Q: How does a nanobody grip a largely helical surface where leucine, valine and alanine lie among charged side chains? It has to cover the greasy patches while accommodating the charges around them. The target is a YdhG-like domain-containing protein from Chitinophagaceae.

Target sequence: MKSNTKVATSIDAYLEEVPEIPRKTLQKIRRTIRAAAPNATELISYQIPTFKQEYSLIAFAAFKNHCSVFTMSDAVMATLAKDLEPYDCKGITIHFPLDKALPAPLLKKIVQLRLVEDATRALTRDSKKKKK

Starting nanobody: QVQLQESGGGLEQAGDSLRLSCAASGLTSKDYSSGWFRQAPGKEREFVAYILSDSEVTYYTNSVKGRFTISRDNAKNTVYLQMNSLKPEDTAVYYCARYNITKTRVSPSGNFYWGQGTQVTVSS

Predicted starting complex, target first:
Amino acid sequence: MKSNTKVATSIDAYLEEVPEIPRKTLQKIRRTIRAAAPNATELISYQIPTFKQEYSLIAFAAFKNHCSVFTMSDAVMATLAKDLEPYDCKGITIHFPLDKALPAPLLKKIVQLRLVEDATRALTRDSKKKKK
Amino acid sequence: QVQLQESGGGLEQAGDSLRLSCAASGLTSKDYSSGWFRQAPGKEREFVAYILSDSEVTYYTNSVKGRFTISRDNAKNTVYLQMNSLKPEDTAVYYCARYNITKTRVSPSGNFYWGQGTQVTVSS
């Protein structure tokens, strides 16, 4: 039982508790996501760093032996399957080394596709509101 | 200011092909991702295909994969949708769209510039 474990309330607070090597790696991940999605907000969701526009876009975390990005989209994983070949992928999750961030161009593609999906979902939501 | 003009719609037989074009003015295609949406009578507008602004990455709805191809010509500021093996279910008004992820977002639907649409009708 982990009765004394605290959950971070911001990405800054989360990263302060990450060891130096993966912290620097995740700082690169965060900067790339910010640049690709400049209107997204940062939050903690499911206890990990998450970016959200209309809906959750992408999340990331450090673990004992690797870092992960969570694309939240099977379609994104399938679309980028060739680009993702060098990486250990499971479902909507991409694993990468503690000391080597995903390449910025690849992460940018992921975020851009998620932004299109997010905007498309929002169009459907807005249409349903007008019918009500 | 920004204007998107679709062309190439028409009446086709099932199994035939059709190519839609969308010329843009007031923006450059390198700064905007490009896409096609469609709306059948009595249905909501649905996503068809998208191409990212700075790469060759394309993304398709499942019902058109392998039949439709999105492409662009940056010199002409024009996006194309090649529609092969047409089915009656492809009957819709087709809209081109541009999406710029660097713009300050006013609303989710306001992130897109839209054309006026072109009718595609596929008879069985």
């Amino acid at each position: 039982m982990k009765s004394n474990t605290k959950v971070a309330t911001s990405i800054d607070a989360y990263l302060e508790e990450v060891p130096e090597i993966p912290r620097k790696t995740l700082q690169k991940i965060r900067r790339t996501i910010r640049a690709a999605a400049p209107n997204a907000t940062e939050l903690i969701s499911y206890q990990i760093p998450t970016f959200k526009q209309e809906y959750s876009l992408i999340a990331f975390a450090a673990f004992k032996n690797h870092c992960s990005v969570f694309t939240m989209s099977d379609a994104v994983m399938a679309t980028l399957a060739k680009d993702l070949e060098p990486y250990d992928c499971k479902g909507i999750t991409i694993h990468f080394p503690l000391d080597k961030a995903l390449p910025a161009p690849l992460l940018k593609k992921i975020v851009q596709l998620r932004l299109v999906e997010d905007a498309t979902r929002a169009l459907t939501r807005d249409s349903k509101k007008k019918k009500k | 200011q920004v204007q998107l003009q679709e062309s190439g719609g028409g009446l086709e037989q099932a199994g035939d092909s059709l190519r839609l074009s969308c010329a843009a003015s007031g923006l450059t295609s390198k700064d905007y991702s490009s896409g096609w949406f469609r709306q059948a009578p009595g249905k909501e507008r649905e996503f068809v295909a998208y191409i990212l602004s700075d790469s060759e990455v394309t993304y398709y709805t499942n019902s058109v994969k392998g039949r439709f191809t999105i492409s662009r010509d940056n010199a002409k500021n024009t996006v194309y949708l090649q529609m092969n093996s047409l089915k009656p279910e492809d009957t819709a008004v087709y809209y081109c769209a541009r999406y710029n992820i660097t713009k300050t977002r006013v609303s989710p639907s306001g992130n897109f510039y839209w054309g006026q649409g072109t009718q595609v009708t596929v008879s069985s």

A: Every structure and binding outcome here is computed, not measured. Numbering runs sequentially along each chain, without an antibody scheme. Each mutant is made from, and compared with, the best design so far, called the parent.

Q: Would threonine in place of Ser55, arginine in place of Tyr99 and glutamine in place of Arg105 give me a better binder?

A: No, a far worse one is predicted. In the parent, CDR2's Ser55 grazes target Lys109, while in CDR3 Tyr99 rests on target Ala119 and Arg105 forms a salt bridge with target Glu54. The mutant cannot be placed reliably, so its contacts offer no way to assign blame.

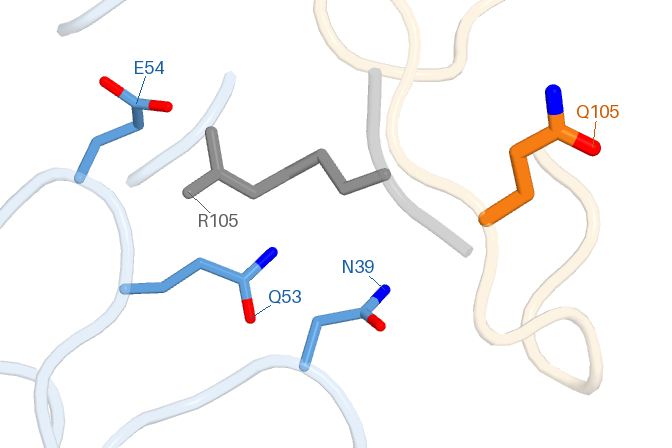
Glutamine in place of Arg105, with the old side chain gray, the new one orange, and target Asn39, Gln53 and Glu54 blue. These views use one predicted model apiece and draw its polar contacts as dashes; the text follows the consensus of the predictions, so the two can differ.

Q: With tyrosine in place of Val57, mutant and parent bind about equally. True or false?

A: False; predicted binding is worse. This CDR2 valine nestles against target Leu80, Lys109 and Leu113. Tyrosine meets target Thr79 and Leu80 instead, and binder Tyr59 loses its hydrogen bond to target Glu117. The ring may be too large for the niche.

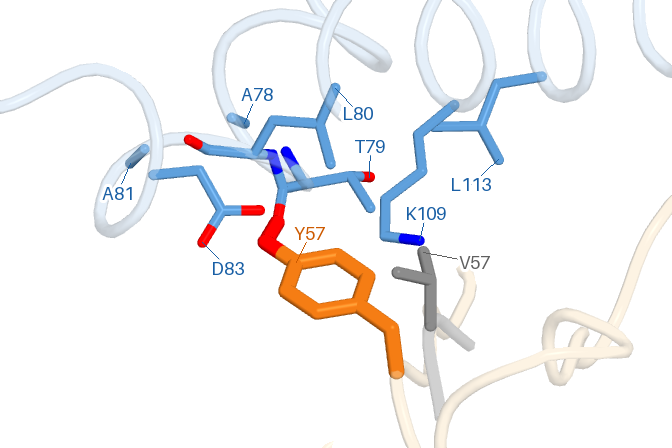
Tyrosine in place of Val57, with target Thr79, Leu80, Lys109 and Leu113.

Q: Evaluate alanine in place of Leu52, valine in place of Tyr99 and leucine in place of Phe112: better, worse or equivalent?

A: Worse, as modelled. Position 52 in CDR2 lets go of target Gln112 and Leu113. Both CDR3 positions leave target Ala119, the new leucine settling on target Leu123 as the nanobody shifts. Shrinking all three probably leaves too little nonpolar surface buried.

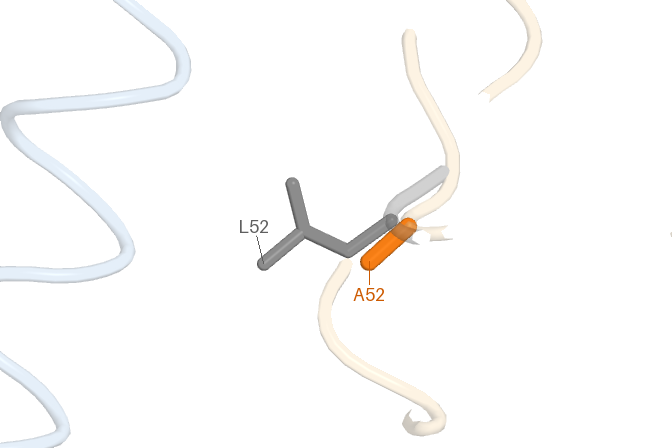
Alanine in place of Leu52, with the old binder overlaid on the new pose.

Q: How does aspartate in place of Pro108 fare?

A: It is predicted to fare worse. The CDR3 proline lies against target Glu54 and Ala122; aspartate finds no lasting partner, and the binder moves. A negative charge may be unwelcome beside that glutamate.

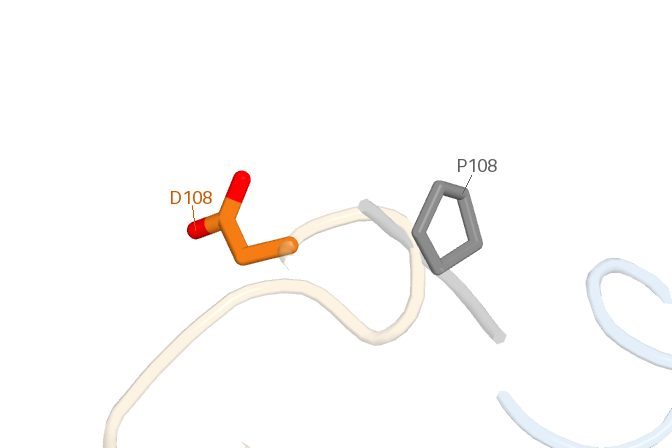
Aspartate in place of Pro108, with the old binder overlaid on the new pose.

Q: How does serine in place of Asn111 compare with the parent in affinity?

A: It outperforms the parent in predicted affinity and becomes the new parent. The CDR3 asparagine has no stable contact, and serine only brushes target Ala119. Binder Ile101 trades packing on target Gln112 and Leu115 for a backbone hydrogen bond to target Asn39. The benefit may be indirect, through the way the loop settles.

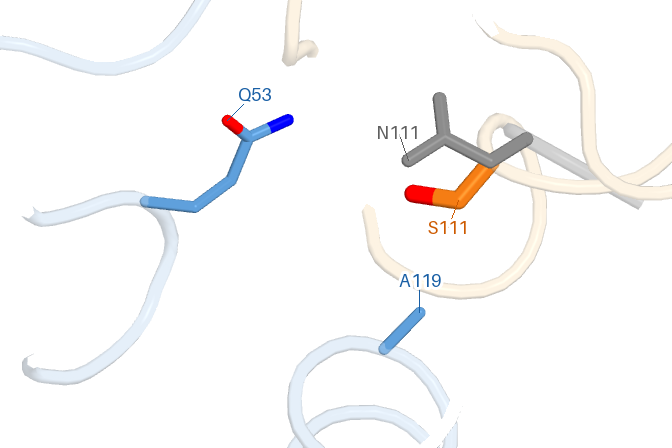
Serine in place of Asn111, with target Gln53 and Ala119.

Q: Would leucine in place of Ile101, leucine in place of Thr104 and valine in place of Pro108 give me a better binder?

A: Yes, by prediction, and all three CDR3 mutations carry forward. Leu101 lies on target Gln112 and Leu115, while binder Thr102 takes over the isoleucine's contacts with target Pro38 and Asn39. Leu104 presses on that asparagine, which Thr104 only skims. Where the parent's proline meets target Ala122 and Asp126, Val108 spans target Gln53, Glu54, Ala119 and Ala122. Fuller packing plausibly helps, though no mutation can be credited alone.

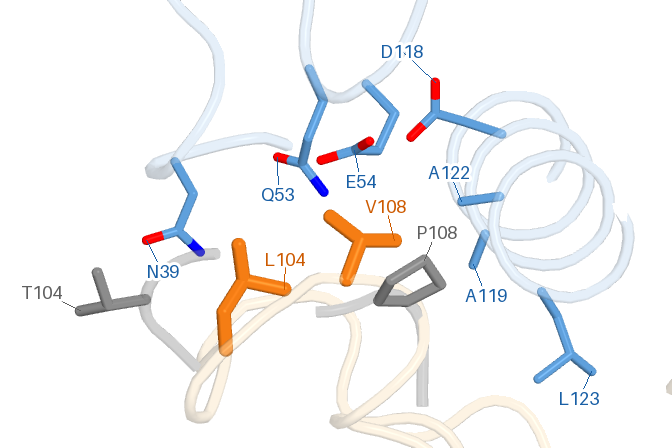
Valine in place of Pro108 and leucine in place of Thr104, with target Asn39, Gln53, Glu54, Ala119 and Ala122.

Q: Glutamine in place of Ser53 and valine in place of Thr102 leave binding about equal. True or false?

A: False; computed binding improves, making this the parent. In CDR2, the serine has no steady partner and glutamine just reaches target Gln112. Val102 keeps threonine's packing on target Pro38 and its backbone hydrogen bond to target Asn39. The gain may lie nearby: binder Asp54 now hydrogen-bonds to target Gln112, and binder Leu52 and Tyr59 reach target Val116 and Leu113, respectively.

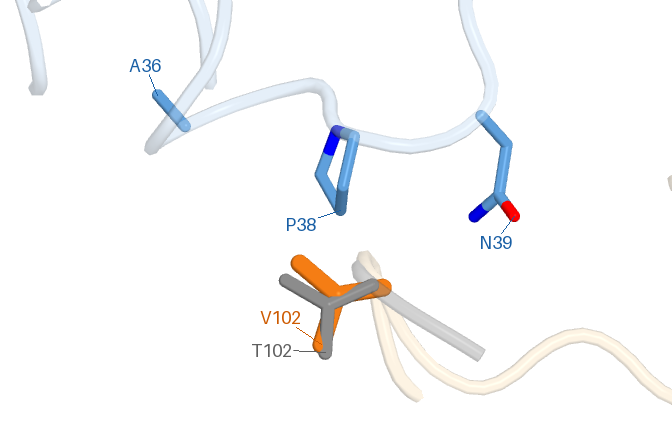
Valine in place of Thr102, with target Ala36, Pro38 and Asn39.

Q: Evaluate aspartate in place of Tyr50: better, worse or equivalent?

A: Far worse in the prediction. This CDR2 tyrosine covers target Val116 and hydrogen-bonds to target Thr120. With aspartate, no dependable complex emerges. A short, charged group is presumably a poor cover for valine.

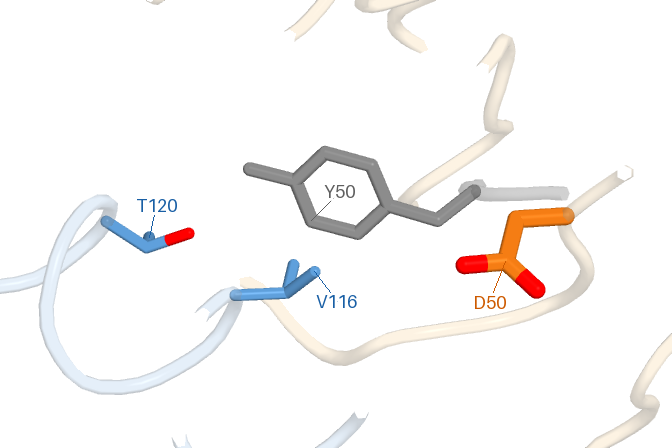
Aspartate in place of Tyr50, with target Val116 and Thr120.

Q: How does the binder fare with glutamate in place of its Gln53, isoleucine in place of Val106 and arginine in place of Ser109?

A: It is expected to fare far worse. Position 53 still grazes target Gln112, and 106 still lacks a partner. At 109 in CDR3, a hydrogen bond to target Asp126 becomes a salt bridge, but arginine also approaches target Lys130. Repulsion there may contribute, as may binder Asp54 losing its hydrogen bond to target Gln112.

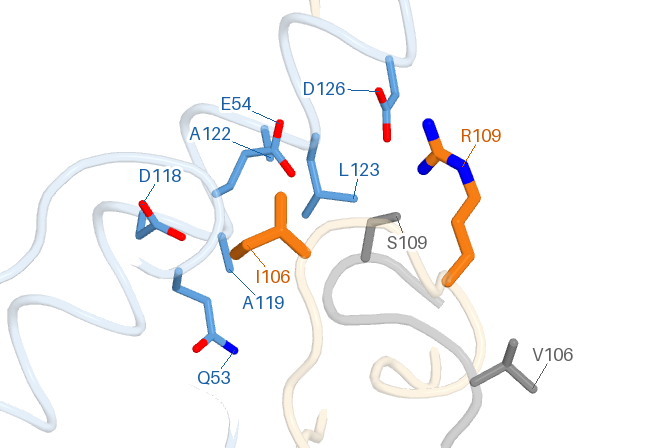
Arginine in place of Ser109 and isoleucine in place of Val106, with the old binder overlaid on the new pose beside target Glu54, Leu123 and Asp126.

Q: How does affinity compare with tyrosine in place of Leu52, phenylalanine in place of Val57 and histidine in place of Tyr59?

A: Predicted affinity falls far short of the parent's. Position 52 keeps only target Gln112, position 57 keeps only target Leu113, and histidine holds none of tyrosine's contacts. The nanobody shifts, and its Asp54 loses a salt bridge to target Lys108. Together these rings seem to spoil CDR2's fit.

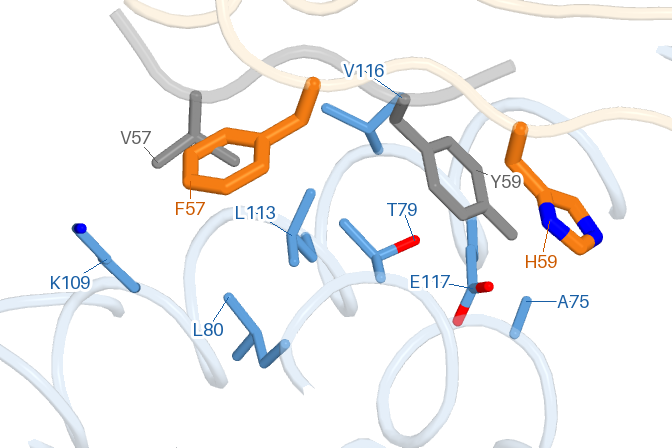
Histidine in place of Tyr59 and phenylalanine in place of Val57, with target Lys109, Leu113 and Glu117.

Q: Would asparagine in place of Asp54 give me a better binder?

A: No, the modelled binder is far worse. This CDR2 aspartate pairs with target Lys108 and hydrogen-bonds to target Gln112. Asparagine holds neither, and the binder slips. Because the two side chains are nearly the same size, the charge probably matters.

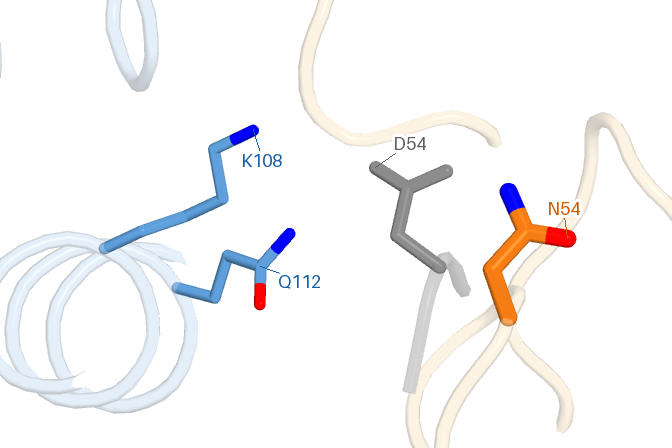
Asparagine in place of Asp54, with target Lys108 and Gln112.

Q: Glutamine in place of Leu52, serine in place of binder Gln53 and isoleucine in place of Phe112 leave binding about equal. True or false?

A: False; predicted binding is much worse. Leu52 sits against target Gln112, Leu113 and Val116, whereas glutamine only skims the first two. Serine loses a faint contact with target Gln112, isoleucine gives up target Ala119, and the pose changes. Lost hydrophobic packing is a likely cause.

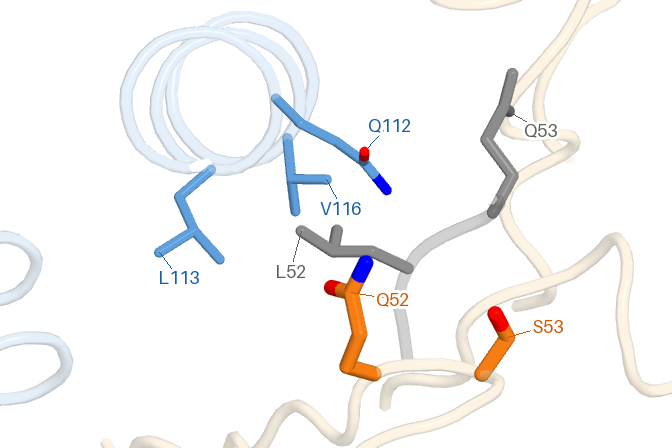
Glutamine in place of Leu52 and serine in place of binder Gln53, with target Gln112, Leu113 and Val116.

Q: Evaluate phenylalanine in place of Leu52: better, worse or equivalent?

A: Far worse, as computed. The ring retains target Gln112 and Leu113 but not Val116, and binder Asp54 loses both its salt bridge and its hydrogen bond. Being greasy is apparently not enough; leucine's shape may let the aspartate reach its partners.

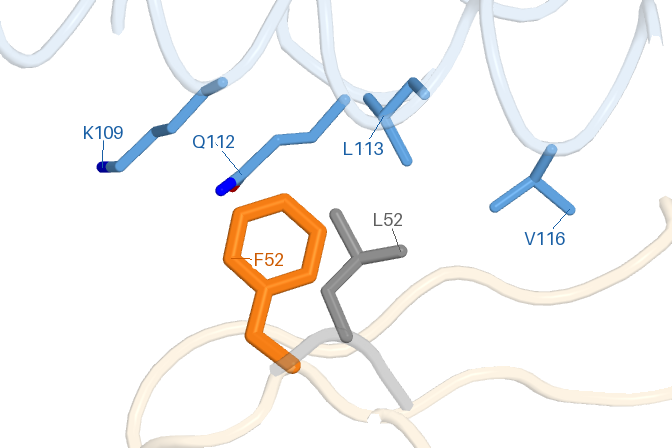
Phenylalanine in place of Leu52, with target Lys109, Gln112, Leu113 and Val116.

Q: How does the mutant with lysine in place of Tyr59 and tryptophan in place of Phe112 fare?

A: Far worse, according to the prediction. Lysine forms a salt bridge with target Glu117 but abandons tyrosine's packing on target Ala75 and Thr79. Tryptophan keeps phenylalanine's partners, target Ala119 and Leu123. A charge pair may not repay the missing ring, although tryptophan could share the blame.

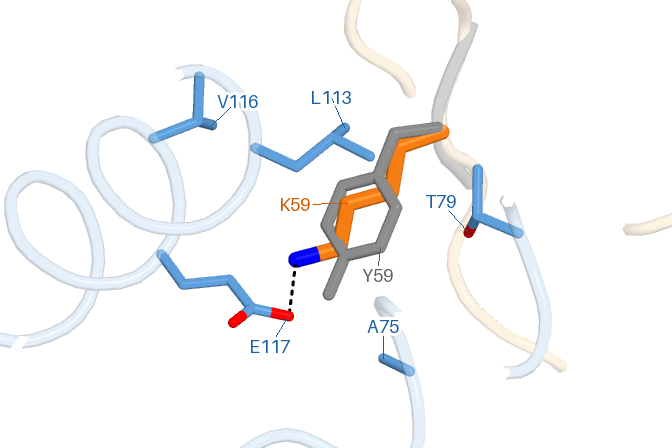
Lysine in place of Tyr59, with target Ala75, Thr79, Leu113 and Glu117.

Q: How does aspartate in place of Tyr59 compare with the parent in affinity?

A: It is predicted to fall far short. Tyrosine bridges target Ala75, Thr79, Leu113 and Glu117, while the mutant has no trustworthy bound arrangement. Aspartate likely sacrifices that broad cover and brings a like charge toward the glutamate.

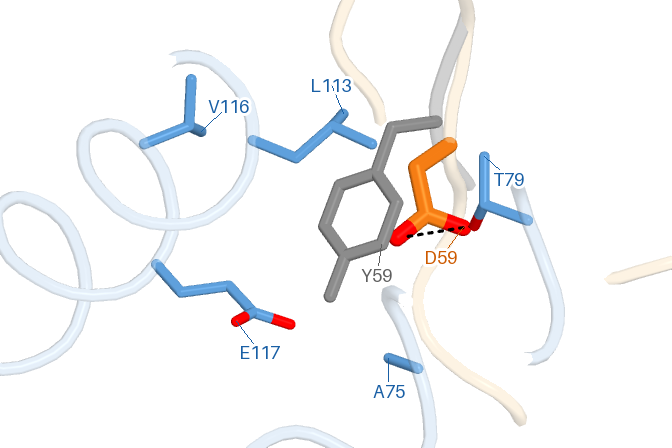
Aspartate in place of Tyr59, with target Ala75, Thr79, Leu113 and Glu117.

Q: Would glutamine in place of Tyr50, serine in place of binder Gln53 and tryptophan in place of Val57 give me a better binder?

A: No, a much worse one is expected. Glutamine scarcely reaches target Val116 and lacks tyrosine's hydrogen bond to target Thr120. Serine has no lasting contact, and tryptophan keeps target Lys109 but loses Leu113. Binder Leu52 also leaves target Leu113 and Val116, suggesting that CDR2 no longer seats well.

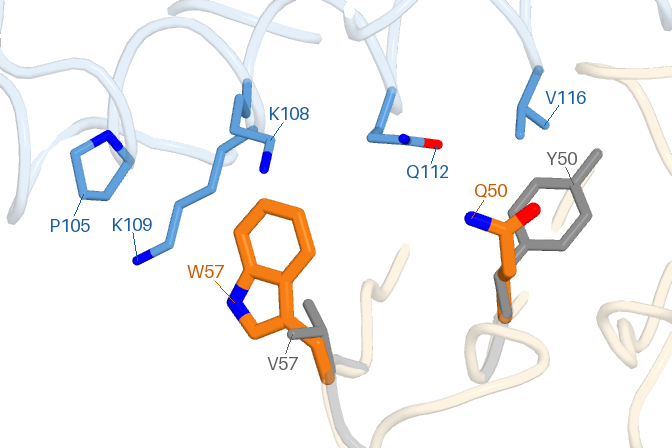
Tryptophan in place of Val57 and glutamine in place of Tyr50, with the old binder overlaid on the new pose beside target Lys109, Gln112 and Val116.

Q: With leucine in place of Asp54, mutant and parent bind about equally. True or false?

A: False; computed binding is far worse. Leucine can supply neither the salt bridge to target Lys108 nor the hydrogen bond to target Gln112, and it finds no packing in return. As with asparagine, this points to a need for the carboxylate.

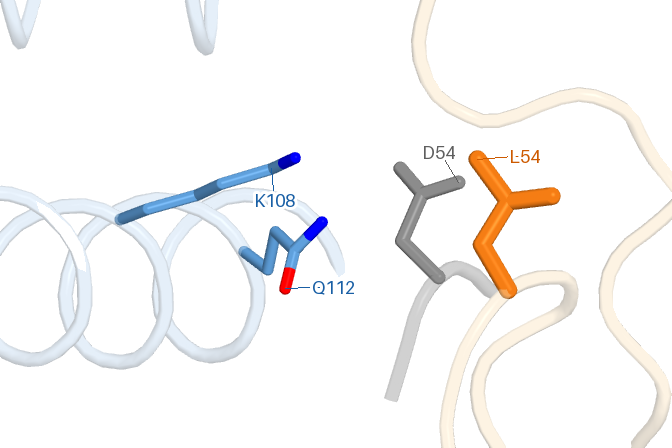
Leucine in place of Asp54, with target Lys108 and Gln112.

Q: Evaluate proline in place of Tyr50 and tryptophan in place of Ser55: better, worse or equivalent?

A: Far worse by prediction, with no credible pose. Proline removes the side chain that engages target Val116 and Thr120, and tryptophan adds bulk where serine lightly touches target Gln112. Either mutation could be responsible.

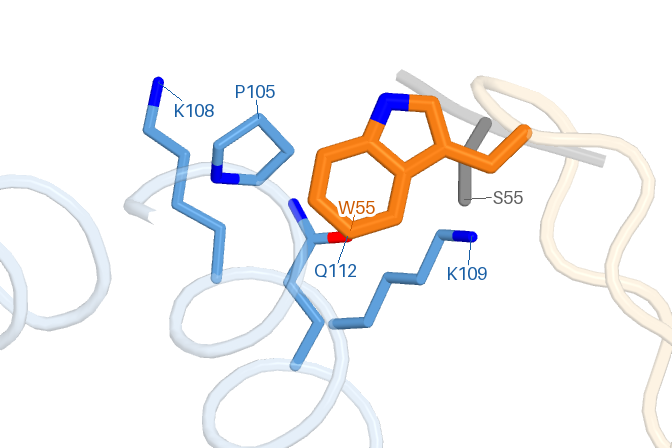
Tryptophan in place of Ser55, with target Pro105, Lys108, Lys109 and Gln112.

Q: Which design is best overall?

A: The one carrying Gln53, Leu101, Val102, Leu104, Val108 and Ser111. It is predicted to bind far better than the starting nanobody, and its interface is modelled with confidence.

Final sequence: QVQLQESGGGLEQAGDSLRLSCAASGLTSKDYSSGWFRQAPGKEREFVAYILQDSEVTYYTNSVKGRFTISRDNAKNTVYLQMNSLKPEDTAVYYCARYNLVKLRVSVSGSFYWGQGTQVTVSS

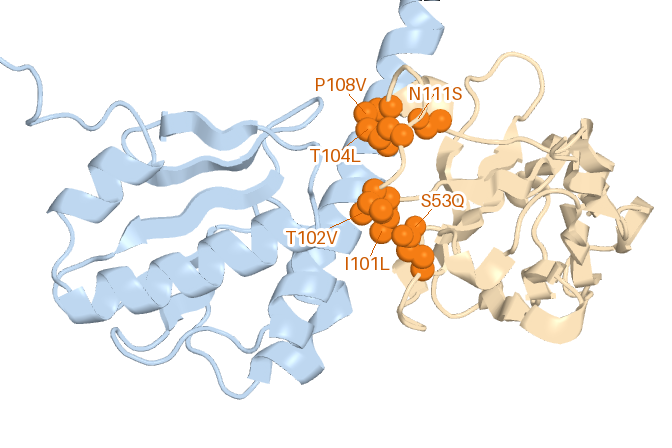
The final complex, with the target pale blue, the binder pale orange and side chains that differ from the start as orange spheres.

Q: What does this target want from a binder?

A: The predictions favor a closely fitted CDR2: Tyr50 on target Val116 and Thr120, a branched aliphatic Leu52 and compact Val57 around target Leu113, and Tyr59 offering both a broad ring and a hydrogen bond to target Glu117. Beside them, binder Asp54 supplies a negative charge for target Lys108.

In CDR3 they favor serine at 111 and, as a set, aliphatic side chains at 101, 102, 104 and 108, covering the target's helix and neighboring loops, with a backbone hydrogen bond to target Asn39. Binder Tyr99 and Phe112 cover target Ala119, framework Phe37 and Trp114 meet target Leu123, and binder Ser109 hydrogen-bonds to target Asp126.

They disfavor aromatic rings at binder positions 52 and 57, aspartate at 50, 59 or 108, and loss of the charge at 54. A new salt bridge is no assurance of better predicted binding when surrounding contacts are lost.